The starting design is an antibody Fv that sits against a phage head-tail adapter protein from Bacillales, touching it with both heavy chain (HC) and light chain (LC).

Target: MLYDEFPHTVKIKEEKSVSNGSGGSTKRWEVTSEFECFMDSPSSSRLVEMKQLGVSFHRDMYYPYGIEIPVKARIEFEGVEYTAAGDAEDQGGMNEIMRLPLKRV

Starting design: VH: QVQLVQSGAEVKKPGASVKVSCKAFGYAFRFFYMHWVRQAPGQGLEWVGWIRPKTGATNYAQKFQGRVTMTRDTSISTAYMELSRLRSDDTAVYYCARDLYPSDRFIGFGYWGQGTMVTVSS VL: DIQMTQSPSSVSASVGDRVTIACRASQSVGSYLNWYQQRPGKAPQLLIYAADFLRSGVPSRFSGSGSGTDFTLTINSLQPEDFATYYCQQSYDGTATFGGGTKLEIK

Predicted complex (target, then binder):
């Protein structure tokens, strides 16, 4: 798999609490950044492996090593929002490409 | 763990050139834009320009067009800024900086080098 | 070119005070506005990005507000380590333009 080309773009969304004018607050998700990545559909064996670990997930995002994605951030791709389903893993320990399992919100 | 380590201080005469290096550690260098920002003694921050290491593409602030050249060597994860036809008002600390994300829509410079003092005096 | 104007250029304040620093862009930058803190002899540090999101590890006494052309950095209950110079910066148009800075000094 070639990860030198990132054909997809994702949006990073972060939550902001905004006063609603009645003494409470509402949550609003705002796009704070976007970057190029590879949004991959996982293999059947990977889906089974993650399910056996009790992890529900729907996609793998491959992205450049060195992004600190905020813990509470949402990742939007093609109108669908995701959150992290597990820890990011350095592919091959090369400090080049990360894989982050994602689950739909 | 992201770290940017710059070359040492330089003293130059007017009319000379200077080349400052910025070696990157702890991230996939080729994907992230590298910015250069300078600060004259007692003055504010001034953006000089950026380079995208993957392609070598650059964008310079208009003030520096024709005098600045930004390059990189991806094999050693190092960015360079060369400023030519130096004047005394080019005396400044020169910083390299990386954005939070590998995007041409810059969000914020989250990582900075330690700075390189360039002194231009006759 | 997008011009960034900061005010005031300096402010004197005491520990525990609330300080507000303003930044104005010559044209709309949406929410692409950052705030940096610079201590003497050190590189700047990113405090706030996207107008009002705190960088991880930044104390909650810092807050940002605004959109478009008018932005504010607020420091609630100043601490001794907050005496520094603060810069705003637009990042909207593929360039980066800094404000002139605001020096925050002990009264």

All structures and effects on binding here come from computation, not experiment. Numbering is sequential along each chain, and residues without an HC or LC label are the target's.

HC Phe31, HC Phe32, HC Tyr101 and HC Pro102 cover a largely hydrophobic surface that includes Phe6, Phe35, Pro64 and Ile67. HC Ala28 makes a backbone hydrogen bond with Tyr65, and HC Arg30 pairs with Glu96. The light chain rests against the strands carrying Glu14, Lys16 and Thr32. This design is the first reference, and each round is compared with the best design so far.

Round 1. What's the likely effect of HC Ser103→Phe/HC Tyr111→Asn?

Result: Likely a loss in binding. HC Phe103 lies against Thr9, Glu34 and Phe35 but gives up serine's hydrogen bond to the Glu34 backbone, while HC Asn111 loses tyrosine's bond to Glu68. The added packing may not repay these polar losses.

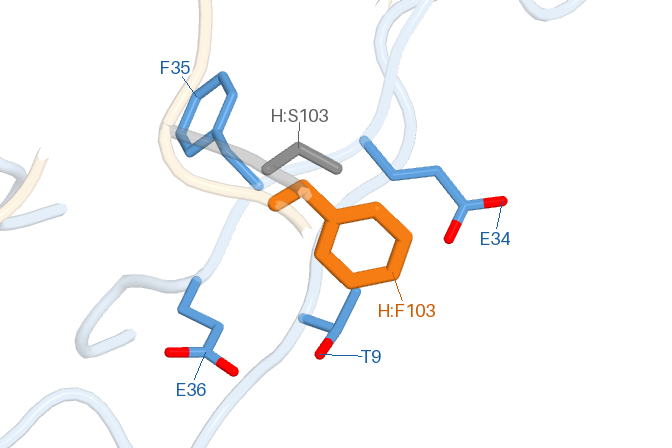
HC Ser103→Phe near Thr9, Glu34 and Phe35, with the old side chain gray, the new one orange and target residues blue. The close-ups each come from a single predicted structure, whose polar contacts are dashed; the discussion ignores those that don't recur across predictions.

Round 2. Is HC Phe31→Met likely to make the binder stickier toward the target?

Result: No, likely far less sticky. The phenylalanine nestles against Phe6, Pro64 and Ile97, whereas the methionine variant cannot be placed reliably. A flexible chain may be a poor substitute for the flat ring.

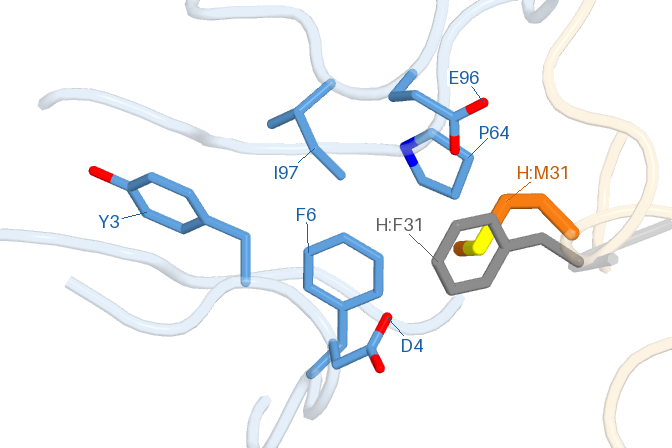
HC Phe31→Met laid onto the earlier pose, near Phe6, Pro64 and Ile97.

Round 3. Does the LC Asp52→Ser variant represent an improvement in binding?

Result: Yes, a predicted improvement, and it becomes the reference. The aspartate in CDR-L2 forms a salt bridge with Lys16, which serine only grazes. The contacts do not explain the gain, though shedding negative charge may suit this acidic target.

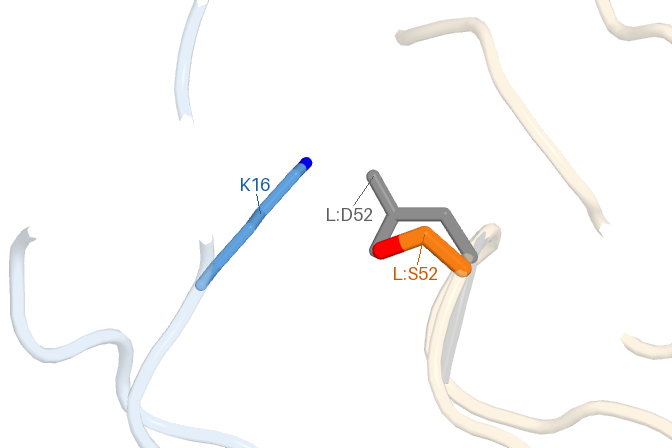
LC Asp52→Ser beside Lys16.

Round 4. Is this binder improved by HC Leu100→Tyr/LC Phe53→Asp?

Result: It appears not; predicted binding worsens sharply. HC Tyr100 bonds to Glu68, where leucine made little contact. LC Asp53 gains a salt bridge to Lys16, but puts a carboxylate beside Glu14, where the ring used to rest. That repulsion plausibly contributes.

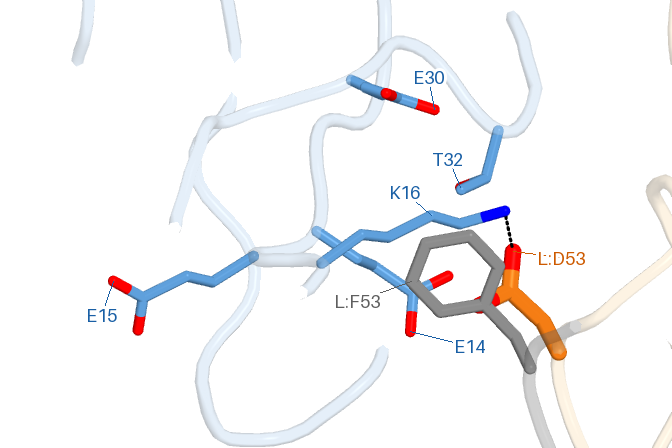
LC Phe53→Asp among Glu14, Lys16 and Thr32.

Round 5. Does HC Arg30→Gln/HC Leu100→Ser improve complementarity at the interface?

Result: No, modelled binding is much worse. The salt bridge from HC Arg30 to Glu96 disappears, as does leucine's faint contact with Gly66 and Ile67. Neither replacement holds the target steadily and the binder docks differently, perhaps for want of that charge pair.

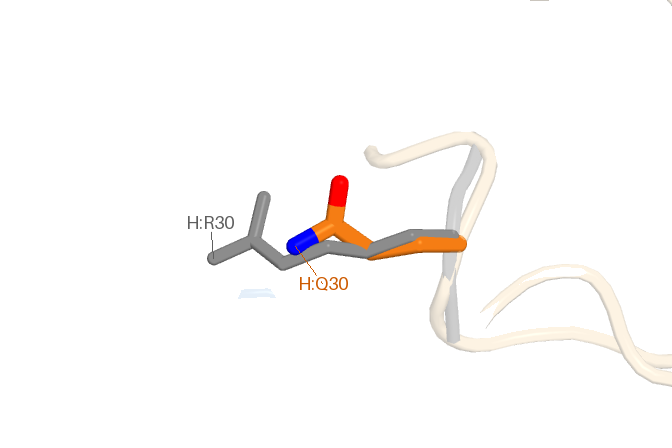
HC Arg30→Gln, with the old binder laid onto the new pose and no target residue close enough to draw.

Round 6. What's the likely effect of HC Ala28→Met?

Result: A predicted loss in binding. The backbone bond to Tyr65 survives and methionine reaches Met1 and Pro64, but its neighbors suffer: HC Arg30 loses Glu96, HC Phe31 loses Ile97 and HC Phe32 loses Pro64. The extra bulk seems to unseat CDR-H1.

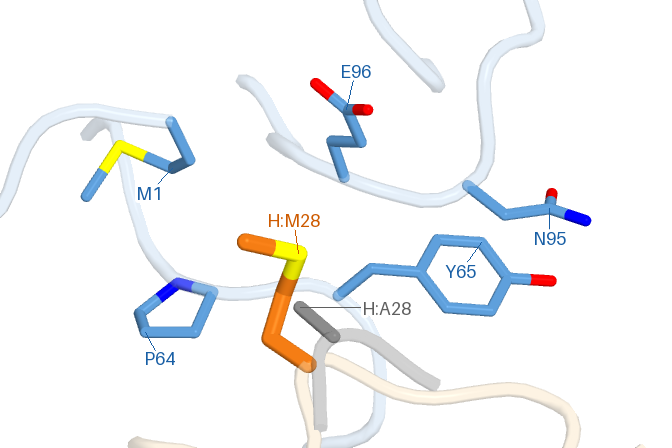
HC Ala28→Met near Met1, Pro64, Tyr65 and Glu96.

Round 7. Is HC Tyr101→Val/LC Tyr49→Lys likely to make the binder stickier?

Result: No, likely much less sticky. HC Tyr101 spans Ile12, Ser33, Phe35 and Ile67, and the framework residue LC Tyr49 bonds to Glu14. Without them the binder shifts, with valine at Phe38 and lysine at Glu5, suggesting that one or both tyrosines anchor the pose.

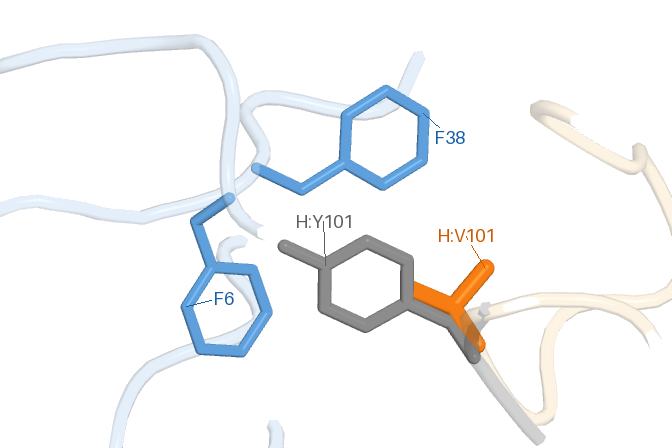
HC Tyr101→Val near Phe6 and Phe38, with the old binder laid onto the new pose.

Round 8. Does the HC Ala57→Lys/LC Ser31→Asn variant represent an improvement in binding?

Result: Yes, a computed improvement, and both mutations join the reference. Neither original residue has a lasting contact. LC Asn31 now hydrogen-bonds to the Val31 backbone, although HC Tyr111 lets go of Glu68. HC Lys57 remains free but may offer favorable charge, so either mutation could be responsible.

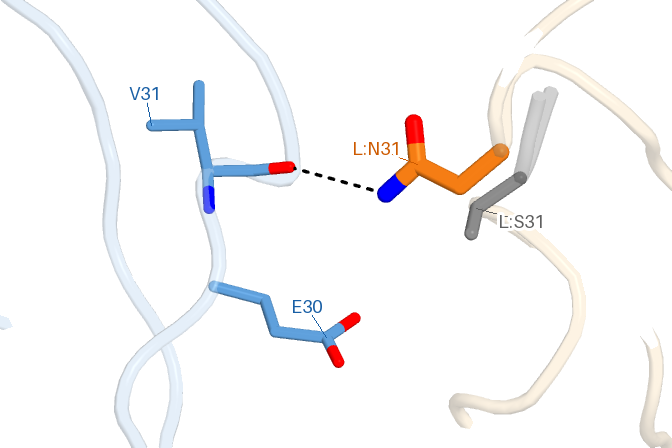
LC Ser31→Asn beside Glu30 and Val31.

Round 9. Is this binder improved by HC Phe31→Leu/HC Phe32→Ala?

Result: It appears not; predicted binding worsens. Leucine keeps Phe6 and Pro64 but misses Ile97, and alanine abandons the stretch from Pro64 to Ile67. New polar contacts elsewhere apparently cannot replace the surface that the two rings bury.

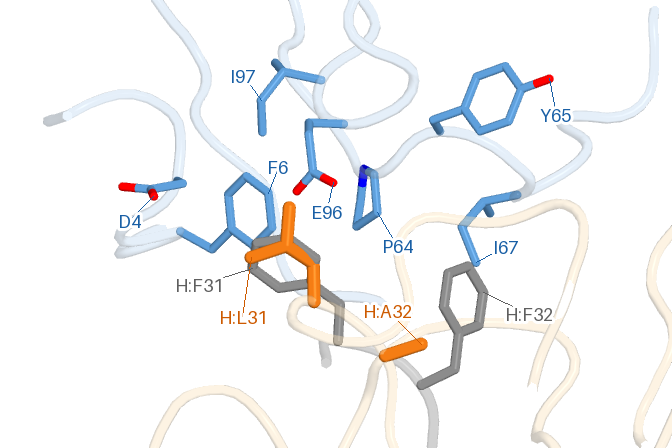
HC Phe31→Leu/HC Phe32→Ala near Phe6, Pro64, Ile67 and Ile97.

Round 10. Does HC Tyr101→Lys/LC Tyr49→Arg improve complementarity at the interface?

Result: No, binding is expected to fall steeply. HC Lys101 bonds to the Glu68 backbone but leaves Ile12 and Phe35. LC Arg49 exchanges tyrosine's hydrogen bond and packing for a salt bridge with Glu14. Even on an acidic target, positive charge seems a poor trade for these rings.

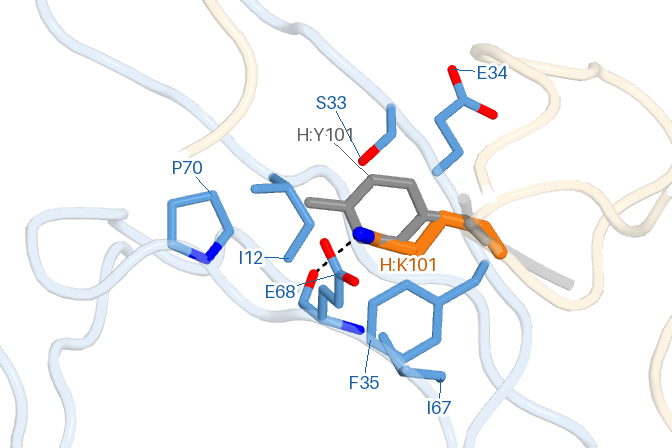
HC Tyr101→Lys among Ile12, Phe35, Ile67 and Glu68.

Round 11. What's the likely effect of HC Tyr101→Pro/LC Phe53→Tyr?

Result: Likely a large loss in binding. Proline only skims Ser33 to Phe35, giving up tyrosine's broad contact. LC Tyr53 adds hydrogen bonds to Glu30 and the Glu14 backbone but leaves Lys16. The missing CDR-H3 ring is the likelier cause, though two salt bridges also vanish elsewhere.

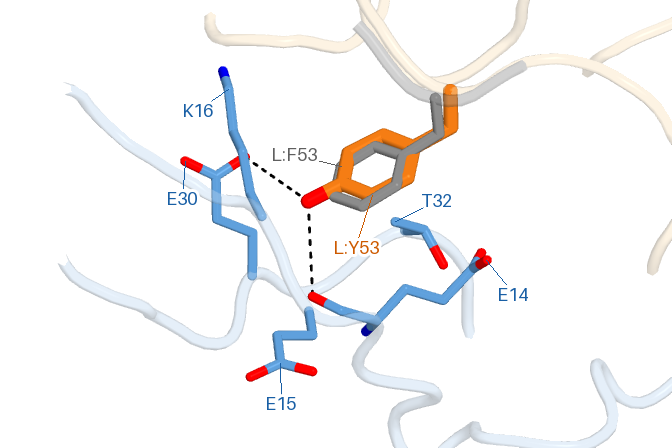
LC Phe53→Tyr near Glu14, Lys16, Glu30 and Thr32.

Round 12. Is HC Ala28→Ser/HC Phe31→Tyr likely to make the binder stickier?

Result: No, likely about unchanged, so the reference stays. Serine adds hydrogen bonds to the Tyr65 and Glu96 backbones, and tyrosine retains the contacts with Phe6, Pro64 and Ile97. Keeping one residue small and the other aromatic appears to preserve the fit.

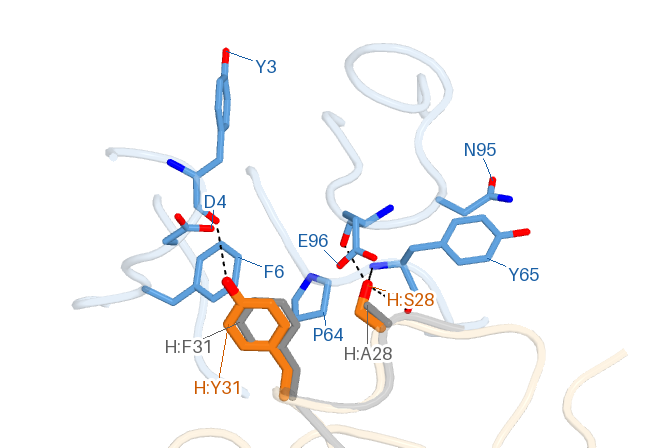
HC Ala28→Ser/HC Phe31→Tyr near Phe6, Pro64, Tyr65 and Glu96.

Round 13. Does the HC Arg52→His/LC Ala50→His variant represent an improvement in binding?

Result: No, a large predicted regression. The salt bridge from HC Arg52 to Glu36 is lost, and in an altered pose LC His50 meets Phe38, whereas alanine lay against Thr32. Lost charge, added bulk or both could displace the binder.

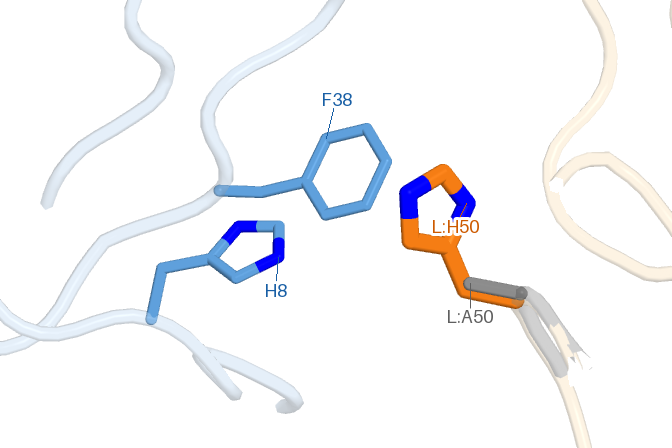
LC Ala50→His near His8 and Phe38, with the old binder laid onto the new pose.

Round 14. Is this binder improved by HC Gly108→His/LC Phe53→Leu?

Result: It appears so; predicted binding improves, and both mutations enter the reference. HC His108 bonds to the Thr32 backbone, where glycine had no stable contact. LC Leu53 keeps Glu14 and Lys16 while releasing Glu30 and Thr32. LC Ala50 gains a backbone bond to Lys16, and LC Tyr32 takes over the Val31 bond from LC Asn31, so the benefit may come from several loops resettling.

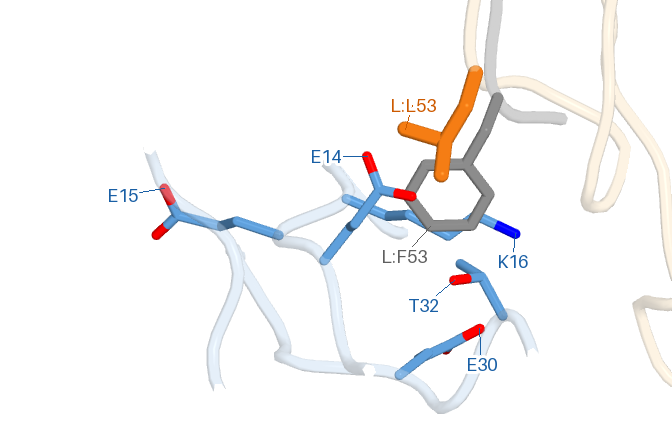
LC Phe53→Leu near Glu14, Lys16, Glu30 and Thr32.

Round 15. Does HC Tyr101→Lys alone improve complementarity at the interface?

Result: No, computed binding worsens greatly. Lysine retains Phe35 but loses Ile12, Ser33 and Ile67, and HC Ser103 and HC His108 lose their bonds to the target's backbone. This isolated mutation suggests that the ring both covers hydrophobic surface and braces CDR-H3.

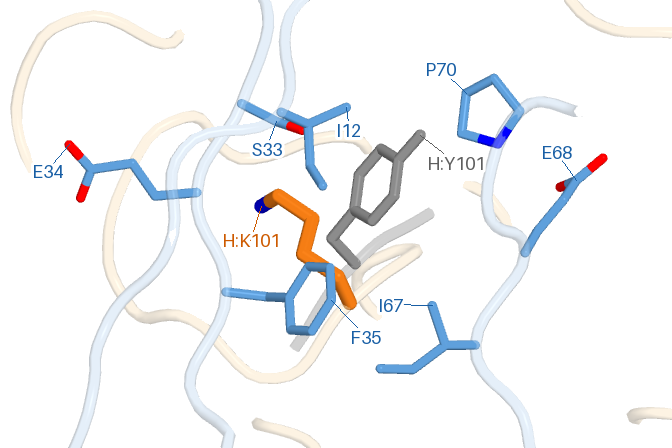
HC Tyr101→Lys among Ile12, Ser33, Phe35 and Ile67.

Round 16. What's the likely effect of HC Ala28→Asp?

Result: Likely a severe loss in binding. The backbone bond persists, but alanine's packing against Tyr65 and Glu96 goes, along with the salt bridge from HC Arg30 to Asp4. A carboxylate so near Glu96 is probably repelled.

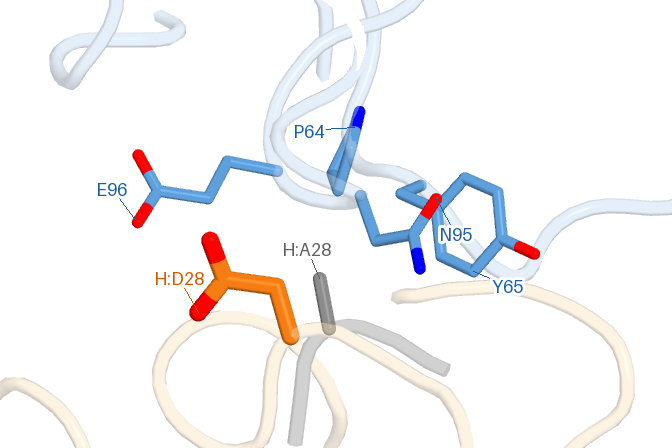
HC Ala28→Asp beside Tyr65 and Glu96.

Round 17. Is HC His108→Asp/LC Asn31→Ser likely to make the binder stickier?

Result: No, likely much the same, and the reference stands. Serine keeps the hydrogen bond that asparagine now makes to Glu30. Aspartate loses histidine's bond to Thr32, but HC Phe106 settles against that residue and may compensate.

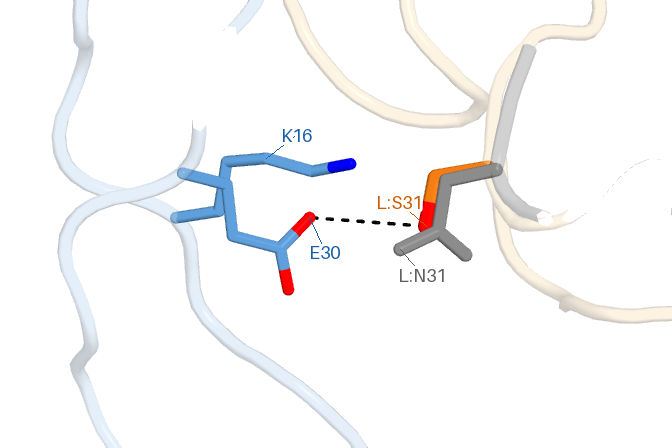
LC Asn31→Ser near Lys16 and Glu30.

Round 18. Does the HC Tyr111→Asp/LC Tyr49→Arg variant represent an improvement in binding?

Result: No, a predicted regression. HC Asp111 loses tyrosine's glancing contact with Glu68. LC Arg49 pairs with Glu14 but lacks the ring's packing against Glu14 and Thr32, and CDR-H3 loses hydrogen bonds to Thr32 and Glu34. The new salt bridge seems insufficient to offset these changes.

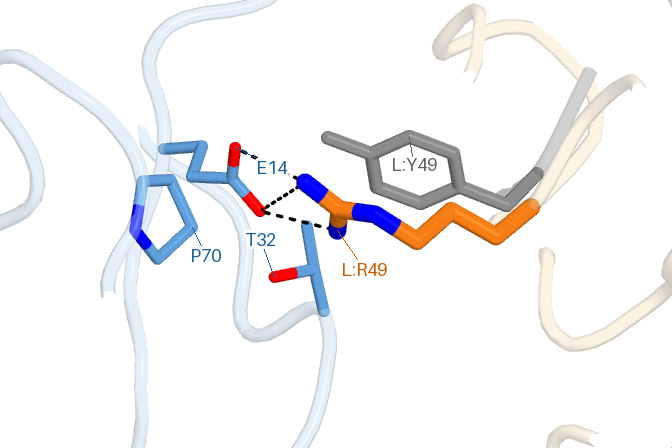
LC Tyr49→Arg near Glu14, Thr32 and Pro70.

The best design overall comes from round 14 and is predicted to bind far better than the start, with a confidently modelled interface. It carries HC Ala57→Lys/HC Gly108→His/LC Ser31→Asn/LC Asp52→Ser/LC Phe53→Leu.

Final design: VH: QVQLVQSGAEVKKPGASVKVSCKAFGYAFRFFYMHWVRQAPGQGLEWVGWIRPKTGKTNYAQKFQGRVTMTRDTSISTAYMELSRLRSDDTAVYYCARDLYPSDRFIHFGYWGQGTMVTVSS VL: DIQMTQSPSSVSASVGDRVTIACRASQSVGNYLNWYQQRPGKAPQLLIYAASLLRSGVPSRFSGSGSGTDFTLTINSLQPEDFATYYCQQSYDGTATFGGGTKLEIK

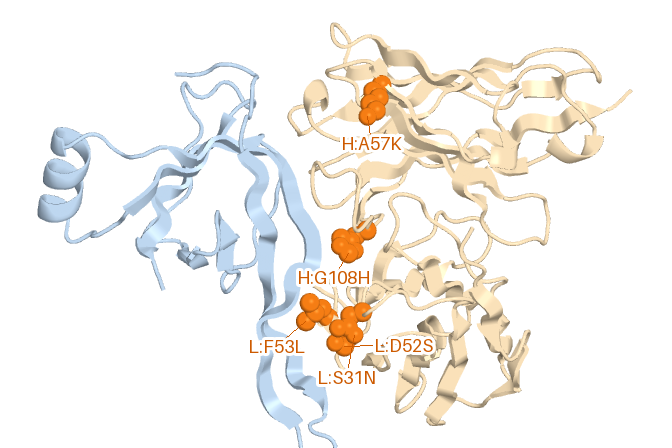
The final complex, with the target pale blue, the binder pale orange and side chains that differ from the start as orange spheres.

For this target, the predictions favor an aromatic core, with HC Phe31 against Phe6, Pro64 and Ile97, and HC Tyr101 against Ile12, Phe35 and Ile67. Beside it, HC position 28 is best kept small and uncharged. Paired mutations suggest that tyrosine also serves at HC position 31. Less directly, they support keeping the rings of HC Phe32 and LC Tyr49, the small LC Ala50, and HC Arg30 and HC Arg52 opposite the target's acids.

The predicted gains lie around this core. Neutral serine at LC position 52 helps on its own, while leucine at LC position 53 and polar groups reaching the Glu30 to Thr32 strand belong to favorable pairs. The predictions disfavor acids next to Glu14 or Glu96, bulk at HC position 28, and trading the core rings for smaller or charged side chains, even when a new salt bridge forms.